# Reading an antibody interface with a MerR family regulator

Target, a MerR family transcriptional regulator from Porphyromonadaceae: MARRLFHRIKEVAHQLGEPVSTIRYWESVFPQISPQTTPKGVRQYTEKDIETFRAIRYLLREKGMTIEGAISQLNIKKTSLELRSDTLCQLRQIRHQLQALREALD

Starting antibody Fv: VH: QVQLVQSGAEVKKPGSSVKVSCKASGGIFGKVLQSWVRQAPGQGLEWMGGIVPAYDLINYAQKFQGRVTITADESTSTAYMELSSLRSEDTAVYYCARPQESNYYSYAFAIWGQGTMVTVSS VL: DIQMTQSPSTLSASVGDRVTITCRASQSILNFLAWYQQKPGKAPKLLIYKAKTLQSGVPSRFSGSGSGTEFTLTISSLQPDDFATYYCQQYYTIGYTFGGGTKVEIK

The two are predicted to dock like this:
Amino acid sequence: MARRLFHRIKEVAHQLGEPVSTIRYWESVFPQISPQTTPKGVRQYTEKDIETFRAIRYLLREKGMTIEGAISQLNIKKTSLELRSDTLCQLRQIRHQLQALREALD
Amino acid sequence: QVQLVQSGAEVKKPGSSVKVSCKASGGIFGKVLQSWVRQAPGQGLEWMGGIVPAYDLINYAQKFQGRVTITADESTSTAYMELSSLRSEDTAVYYCARPQESNYYSYAFAIWGQGTMVTVSS
Amino acid sequence: DIQMTQSPSTLSASVGDRVTITCRASQSILNFLAWYQQKPGKAPKLLIYKAKTLQSGVPSRFSGSGSGTEFTLTISSLQPDDFATYYCQQYYTIGYTFGGGTKVEIK
């Protein structure tokens, strides 16, 4: 099956375990998030956007940072987070291939 | 612990406006959604709108769009709701509400003001 | 806007009864549902958020269940302090829609 290049906000909410209202709030206050919109104004989120939201969620909810602290952390760690995100994307691809192989053998 | 203290009861004539204040004390103000919820006598709860003051992020319920104005003053930690063109059906208790600090991103309303009765009568 | 439909609108019960209140959303709200208790002349009090998580200080006789579009609030053994009106609320989308309320009255 073709992998989605873009996600709608409800799918992002589902993947993150966060309400749409929170995602819209983070989008409004974190400059690191700039999703594309369709001509009709519908937001489209990439996998990179979702990984940025995961980092934000981790810094705010698990590390207990303030919004300003999380913004600063993301700016300082920009290159490291981008590299880590690329690696996670590759690992997810490998995991999906292994899961598909396992299901075919069953 | 954050407390919300609202301005006192008001009696208004149809066609006028009312502005209710909600002062927050003992916590974060600017980065938290400050919502307004009303309740007509014997009726249910109705979200009117809210503001995140630090970012001037304002949303109104469609029913009140055009008649409600929500503002905030960070220097006094006070939110305001103004409802214009008042009608008798606007007679209600008006509450301010917000999430608690640890959950302010979830928007469940853990903290409520005491309510402000607004009576619209001729 | 997401509509929230509560049932029943009124419920008569005795102390010690098990009380169940239902809330239905017009579309999926995942688990982003809150329950509130309100007594006459007072502001609502948050009981449950995330469908099932008790707010601090809420007695364990209150519980929530459900996800997606159907949710329940259960009071396992009704106490005199529990006669009140109960509201559900979605906070999944901007709009923060409340249900119509369920008044729990003494039988």

The site is mostly helical. Lys10, Ala13 and His14 lead through a short loop to Val20, Ser21 and Arg24, while Tyr25, Trp26, Leu60 and Ile67 form a hydrophobic patch beside Arg61. Binder residues are always marked heavy or light, and all others belong to the target. Numbering is sequential along each chain.

All structures and binding outcomes here are computed predictions, not measurements. Each trial modifies the template, the best design so far.

## Trial 1

Does heavy Y105T + light L30H damage binding?

It does; predicted binding suffers greatly. Heavy Tyr105 in CDR-H3 covers the hydrophobic patch, and light Leu30 in CDR-L1 touches His14. Threonine may be too small for the patch, but the variant cannot be placed reliably.

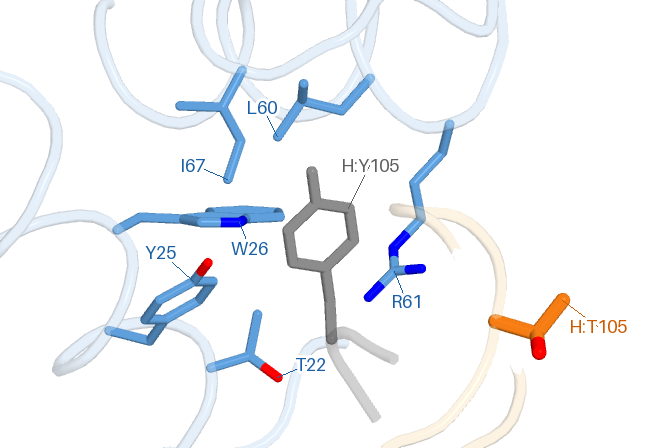
Heavy Y105T overlaid on the template's pose near Tyr25 and Trp26, with the old side chain gray, the new orange and target residues blue. Dashes in these pictures mark polar contacts in a single prediction; the text follows the consensus of the predictions, so the two can differ.

## Trial 2

Which direction does binding move with heavy Y105W + light F32Y?

Sharply downward, in the prediction. Light Phe32 normally lies against Glu18 and Pro19, and heavy Tyr105 against the patch. Enlarging these aromatics could crowd either spot, though there is no dependable pose to confirm it.

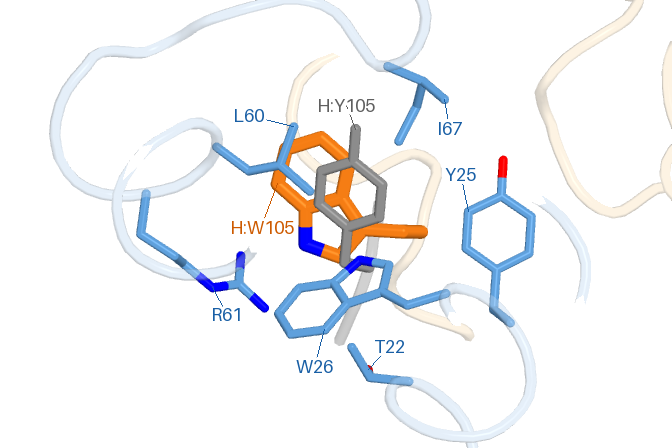
Heavy Y105W beside Tyr25, Trp26, Leu60 and Arg61.

## Trial 3

Does heavy V52I + light L30M leave binding unchanged?

No, predicted binding goes up. Heavy Ile52 in CDR-H2 touches Tyr25, as valine does. Light Met30 keeps His14 and adds Ala13 and Gly17, while light Tyr92 loses Ala13. Methionine's flexible length may suit this helix end, although either substitution could be responsible. Both enter the template.

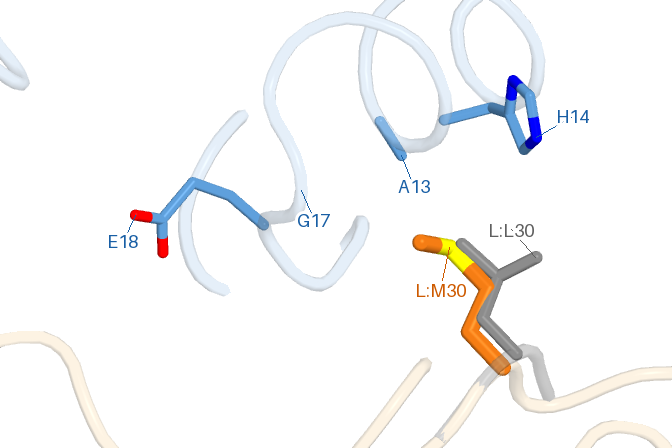
Light L30M beside Ala13, His14 and Gly17.

## Trial 4

How is binding affected by heavy Y105R + light F32H?

Very negatively, as modelled. In the template, heavy Tyr105 meets Trp26 and Arg61, and light Phe32 covers the Gly17 to Pro19 loop. The variant's placement is uncertain, but arginine might repel Arg61, and histidine offers less hydrophobic surface.

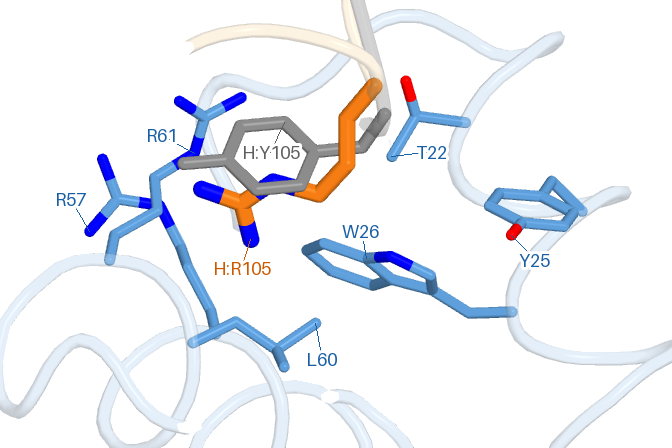
Heavy Y105R overlaid on the template's pose near Trp26, Arg57 and Arg61.

## Trial 5

What would you expect from heavy Y104L + heavy Y107M?

Expect much weaker binding, likely. In CDR-H3, heavy Tyr104 grazes Tyr25 and heavy Tyr107 rests on Ser21. Their rings may help shape the binder's loop, but without a trustworthy pose the cause stays open.

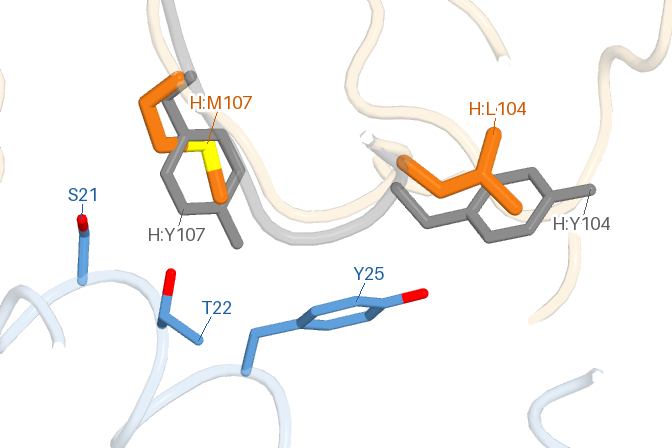
Heavy Y104L + heavy Y107M overlaid on the template's pose near Ser21, Thr22 and Tyr25.

## Trial 6

Is binding harmed by heavy Y105F + light Y96L?

It isn't; predicted binding improves, and the pose shifts. Where heavy Tyr105 touches Trp26 and Arg61, phenylalanine nestles against Tyr25, Trp26, Leu60 and Ile67 and makes a backbone hydrogen bond to Thr22. Shedding the hydroxyl plausibly suits this nonpolar patch.

In CDR-L3, light Leu96 gives up tyrosine's Ser21 contact, and its share in the gain is unknown. Light Ile94 also leaves Ser21, and heavy Lys31 stops packing against Glu68. Both substitutions carry forward.

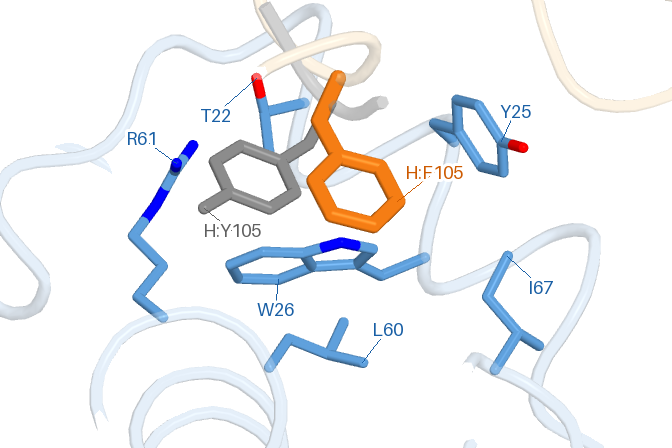
Heavy Y105F among Thr22, Tyr25, Trp26, Leu60 and Ile67.

## Trial 7

Which way does binding move with heavy Y107H + light T93S?

Predicted binding moves far downward. The smaller side chains keep their predecessors' partners, heavy His107 on Ser21 and light Ser93 on Val20. Heavy Phe105 trades Ile67 for Arg61, and light Ile94 regains Ser21. These modest changes do not explain so large a loss.

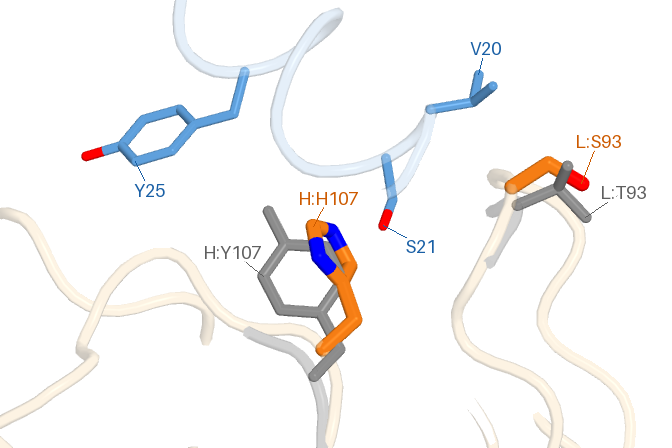
Heavy Y107H + light T93S beside Val20, Ser21 and Tyr25.

## Trial 8

Does binding stay the same with heavy L33I + light Y92W?

No, computed binding goes down. Light Tyr92 in CDR-L3 lies against Ala13, Pro19 and Val20, its backbone hydrogen-bonded to those of Val20 and Ser21. Tryptophan keeps all this and adds Lys10. Heavy Ile33 reaches Tyr25, where leucine has no consistent partner. The added contacts leave the decline unexplained.

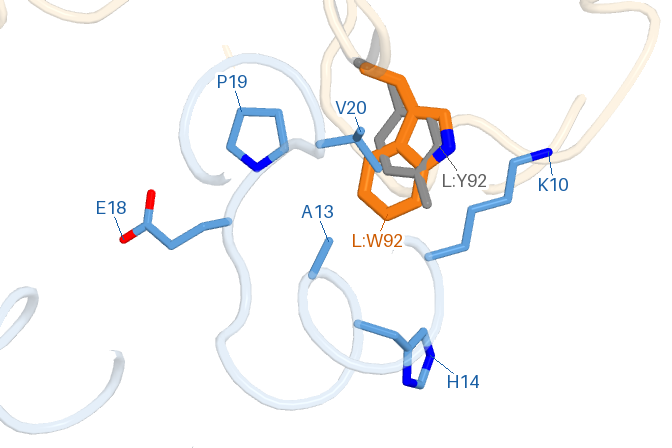
Light Y92W beside Lys10, Ala13, Pro19 and Val20.

## Trial 9

How does heavy L57T + light I94E affect binding?

Positively, by prediction. Light Ile94 only brushes Ser21, whereas glutamate settles against Ser21 and Arg24 and forms a salt bridge with the arginine. Heavy Thr57 in CDR-H2 loosens leucine's contact with Ser28. Elsewhere, light Tyr92 gains Lys10 and heavy Phe105 swaps Ile67 for Arg61. The charge pair is a plausible, though not isolated, cause. Both substitutions join the template.

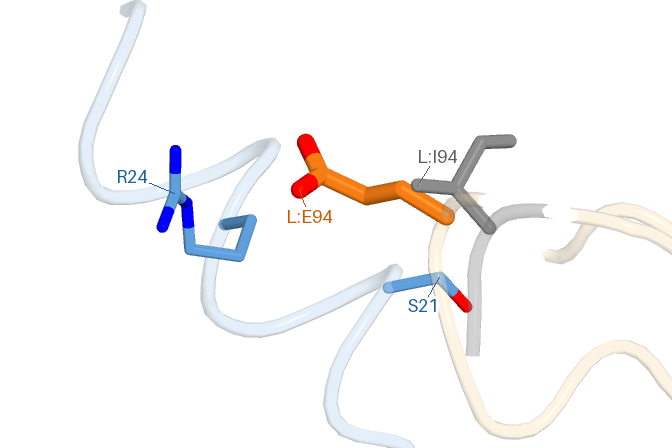
Light I94E beside Ser21 and Arg24.

## Trial 10

What should you expect if heavy K31N + light Y92W is applied?

Expect far weaker binding, probably. Heavy Lys31 in CDR-H1 makes a salt bridge with Glu68 and a backbone hydrogen bond to Tyr25; neutral asparagine merely skims Tyr25. The pose shifts, taking light Trp92 from the Val20 region to Met65, Thr66 and Gly69, and heavy Phe105 loses its Thr22 bond. Removing a charged anchor may contribute.

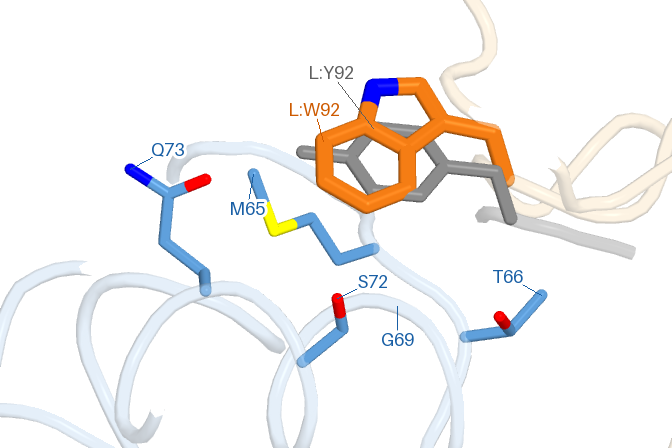
Light Y92W near Met65, Thr66 and Gly69, with the template overlaid on the new pose.

## Trial 11

Does heavy Q34I + light Y92W impair binding?

It does; modelled binding suffers badly. Neither glutamine nor isoleucine at heavy 34 steadily touches the target, and light Trp92 retains tyrosine's partners. Contacts offer no explanation, though disturbed packing within the antibody is possible.

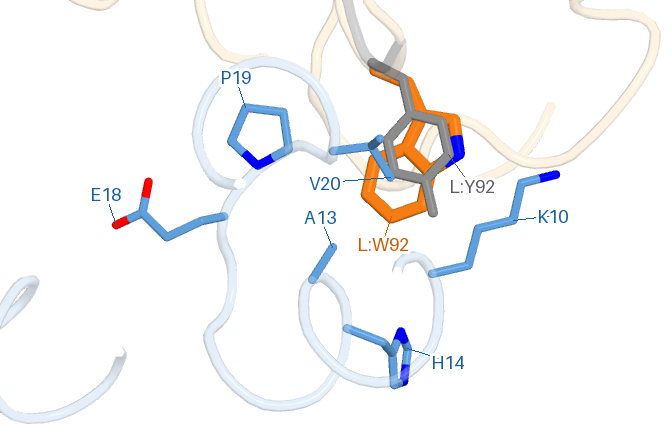
Light Y92W among Lys10, Ala13, Pro19 and Val20.

## Trial 12

In which direction does heavy L33I + heavy Y107H take binding?

Downward, as computed. Heavy Ile33 again picks up Tyr25, heavy His107 stays on Ser21, and heavy Thr57 closes on Ser28. Heavy Phe105 now touches Thr22 without its backbone hydrogen bond, a loss that might outweigh the extra packing.

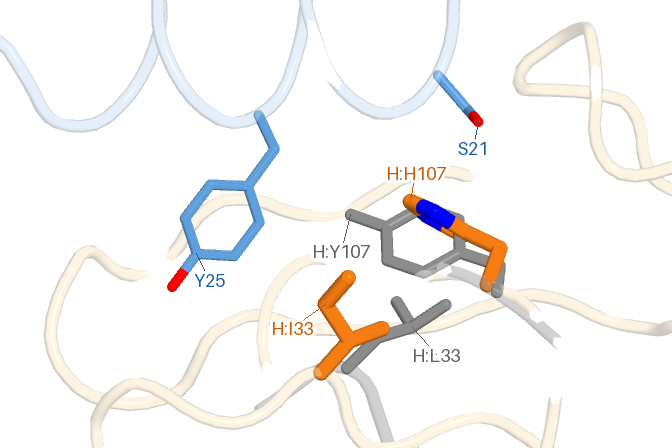
Heavy L33I + heavy Y107H beside Ser21 and Tyr25.

## Trial 13

Is binding unchanged by heavy S106D + light Y92W?

No, predicted binding drops steeply. Heavy Ser106 hardly reaches Thr22; aspartate forms a salt bridge with Arg61 but sits close to the negatively charged Glu18. Light Trp92 keeps its backbone bonds and exchanges Lys10 for His14. Charge repulsion, tryptophan's bulk or both could be at fault.

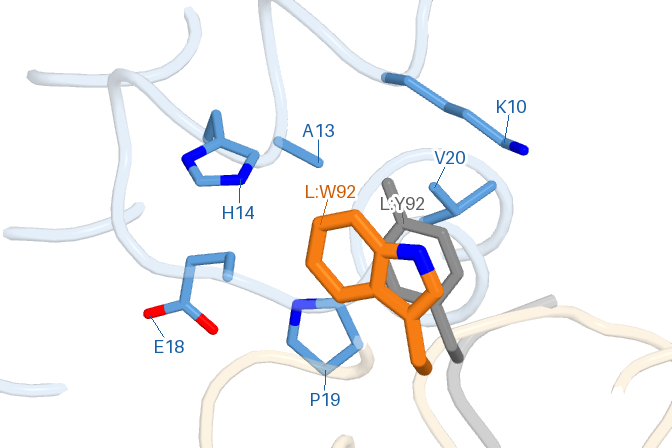
Light Y92W beside Ala13, His14, Pro19 and Val20.

## Trial 14

How is binding affected by heavy Y107E + light Y92F?

Negatively, in the prediction, and the antibody adopts a different pose. Heavy Glu107 leaves Ser21 for glancing contact with Thr66 and Glu68, while light Phe92 moves from the Val20 region to Met65, Thr66 and Gly69. One or both tyrosines may help set the template's orientation.

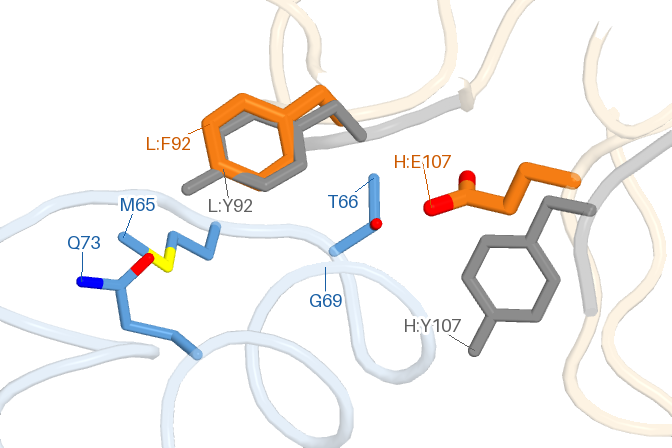
Heavy Y107E + light Y92F near Met65, Thr66 and Gly69, with the template overlaid on the new pose.

## Trial 15

What would you anticipate from heavy S106D + heavy Y107H?

Expect weaker binding, likely. Heavy Asp106 again pairs with Arg61 near Glu18, heavy His107 nearly loses Ser21, and heavy Phe105 exchanges Arg61 for Ile67. The salt bridge apparently cannot offset the nearby like charge, the smaller ring, or both.

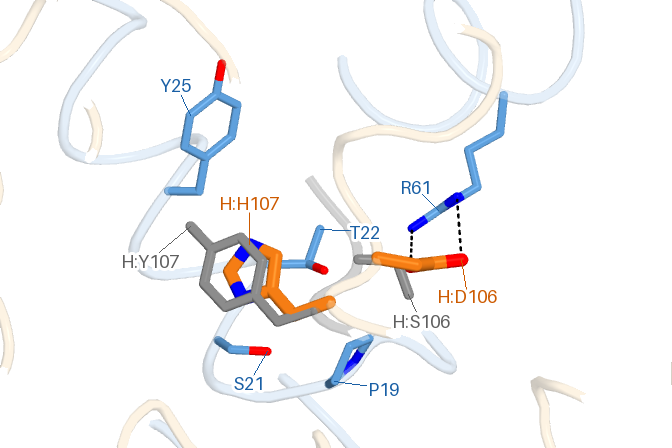
Heavy S106D + heavy Y107H beside Ser21, Thr22 and Arg61.

## Trial 16

Does heavy Y107W + light Y92S damage binding?

It does; predicted binding suffers severely. Light Ser92 keeps the backbone bonds but loses tyrosine's packing against Lys10, Ala13, Pro19 and Val20. Heavy Trp107 remains on Ser21, while heavy Tyr104 loses Tyr25 and heavy Ser106 gains a hydrogen bond to Arg61. Lost aromatic packing is a reasonable explanation, though either substitution may contribute.

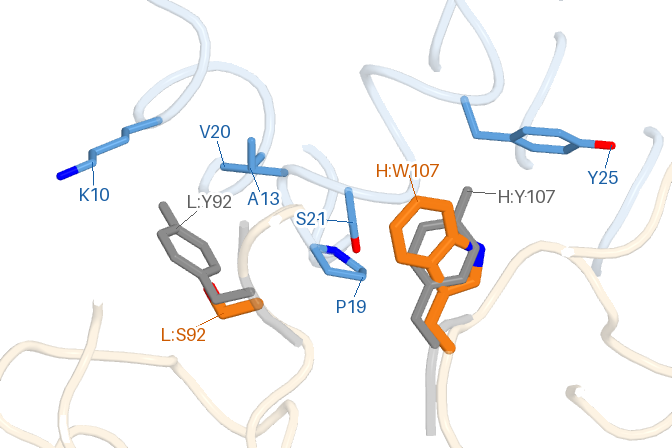
Heavy Y107W + light Y92S beside Ala13, Pro19, Val20 and Ser21.

## What this target wants

The best design carries heavy V52I + L57T + Y105F and light L30M + I94E + Y96L, and is predicted to bind far better than the start.

Its sequence: VH: QVQLVQSGAEVKKPGSSVKVSCKASGGIFGKVLQSWVRQAPGQGLEWMGGIIPAYDTINYAQKFQGRVTITADESTSTAYMELSSLRSEDTAVYYCARPQESNYFSYAFAIWGQGTMVTVSS VL: DIQMTQSPSTLSASVGDRVTITCRASQSIMNFLAWYQQKPGKAPKLLIYKAKTLQSGVPSRFSGSGSGTEFTLTISSLQPDDFATYYCQQYYTEGLTFGGGTKVEIK

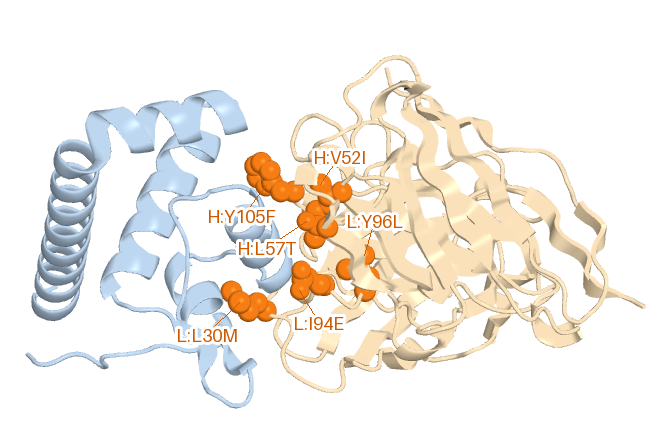
The whole final complex, with the target pale blue, the binder pale orange and side chains that differ from the start as orange spheres.

Because the substitutions come in pairs, preferences at single positions are inferences. The predictions favor two aromatic anchors: phenylalanine at heavy 105 against Tyr25, Trp26 and Leu60, and tyrosine at light 92, with its ring over Pro19 and its backbone bonded to Val20 and Ser21. They also favor complementary charges, with heavy Lys31 facing Glu68 and light Glu94 facing Arg24.

Hydrophobic and aromatic side chains complete the favored surface: light Met30 by His14, light Phe32 on Glu18 and Pro19, heavy Ile52 and heavy Tyr104 on Tyr25, and heavy Tyr107 on Ser21.

The predictions argue against threonine, arginine or tryptophan at heavy 105, aspartate at heavy 106 near Glu18, and the replacements tried for light Tyr92 and heavy Tyr107, even when the contacts survive or multiply.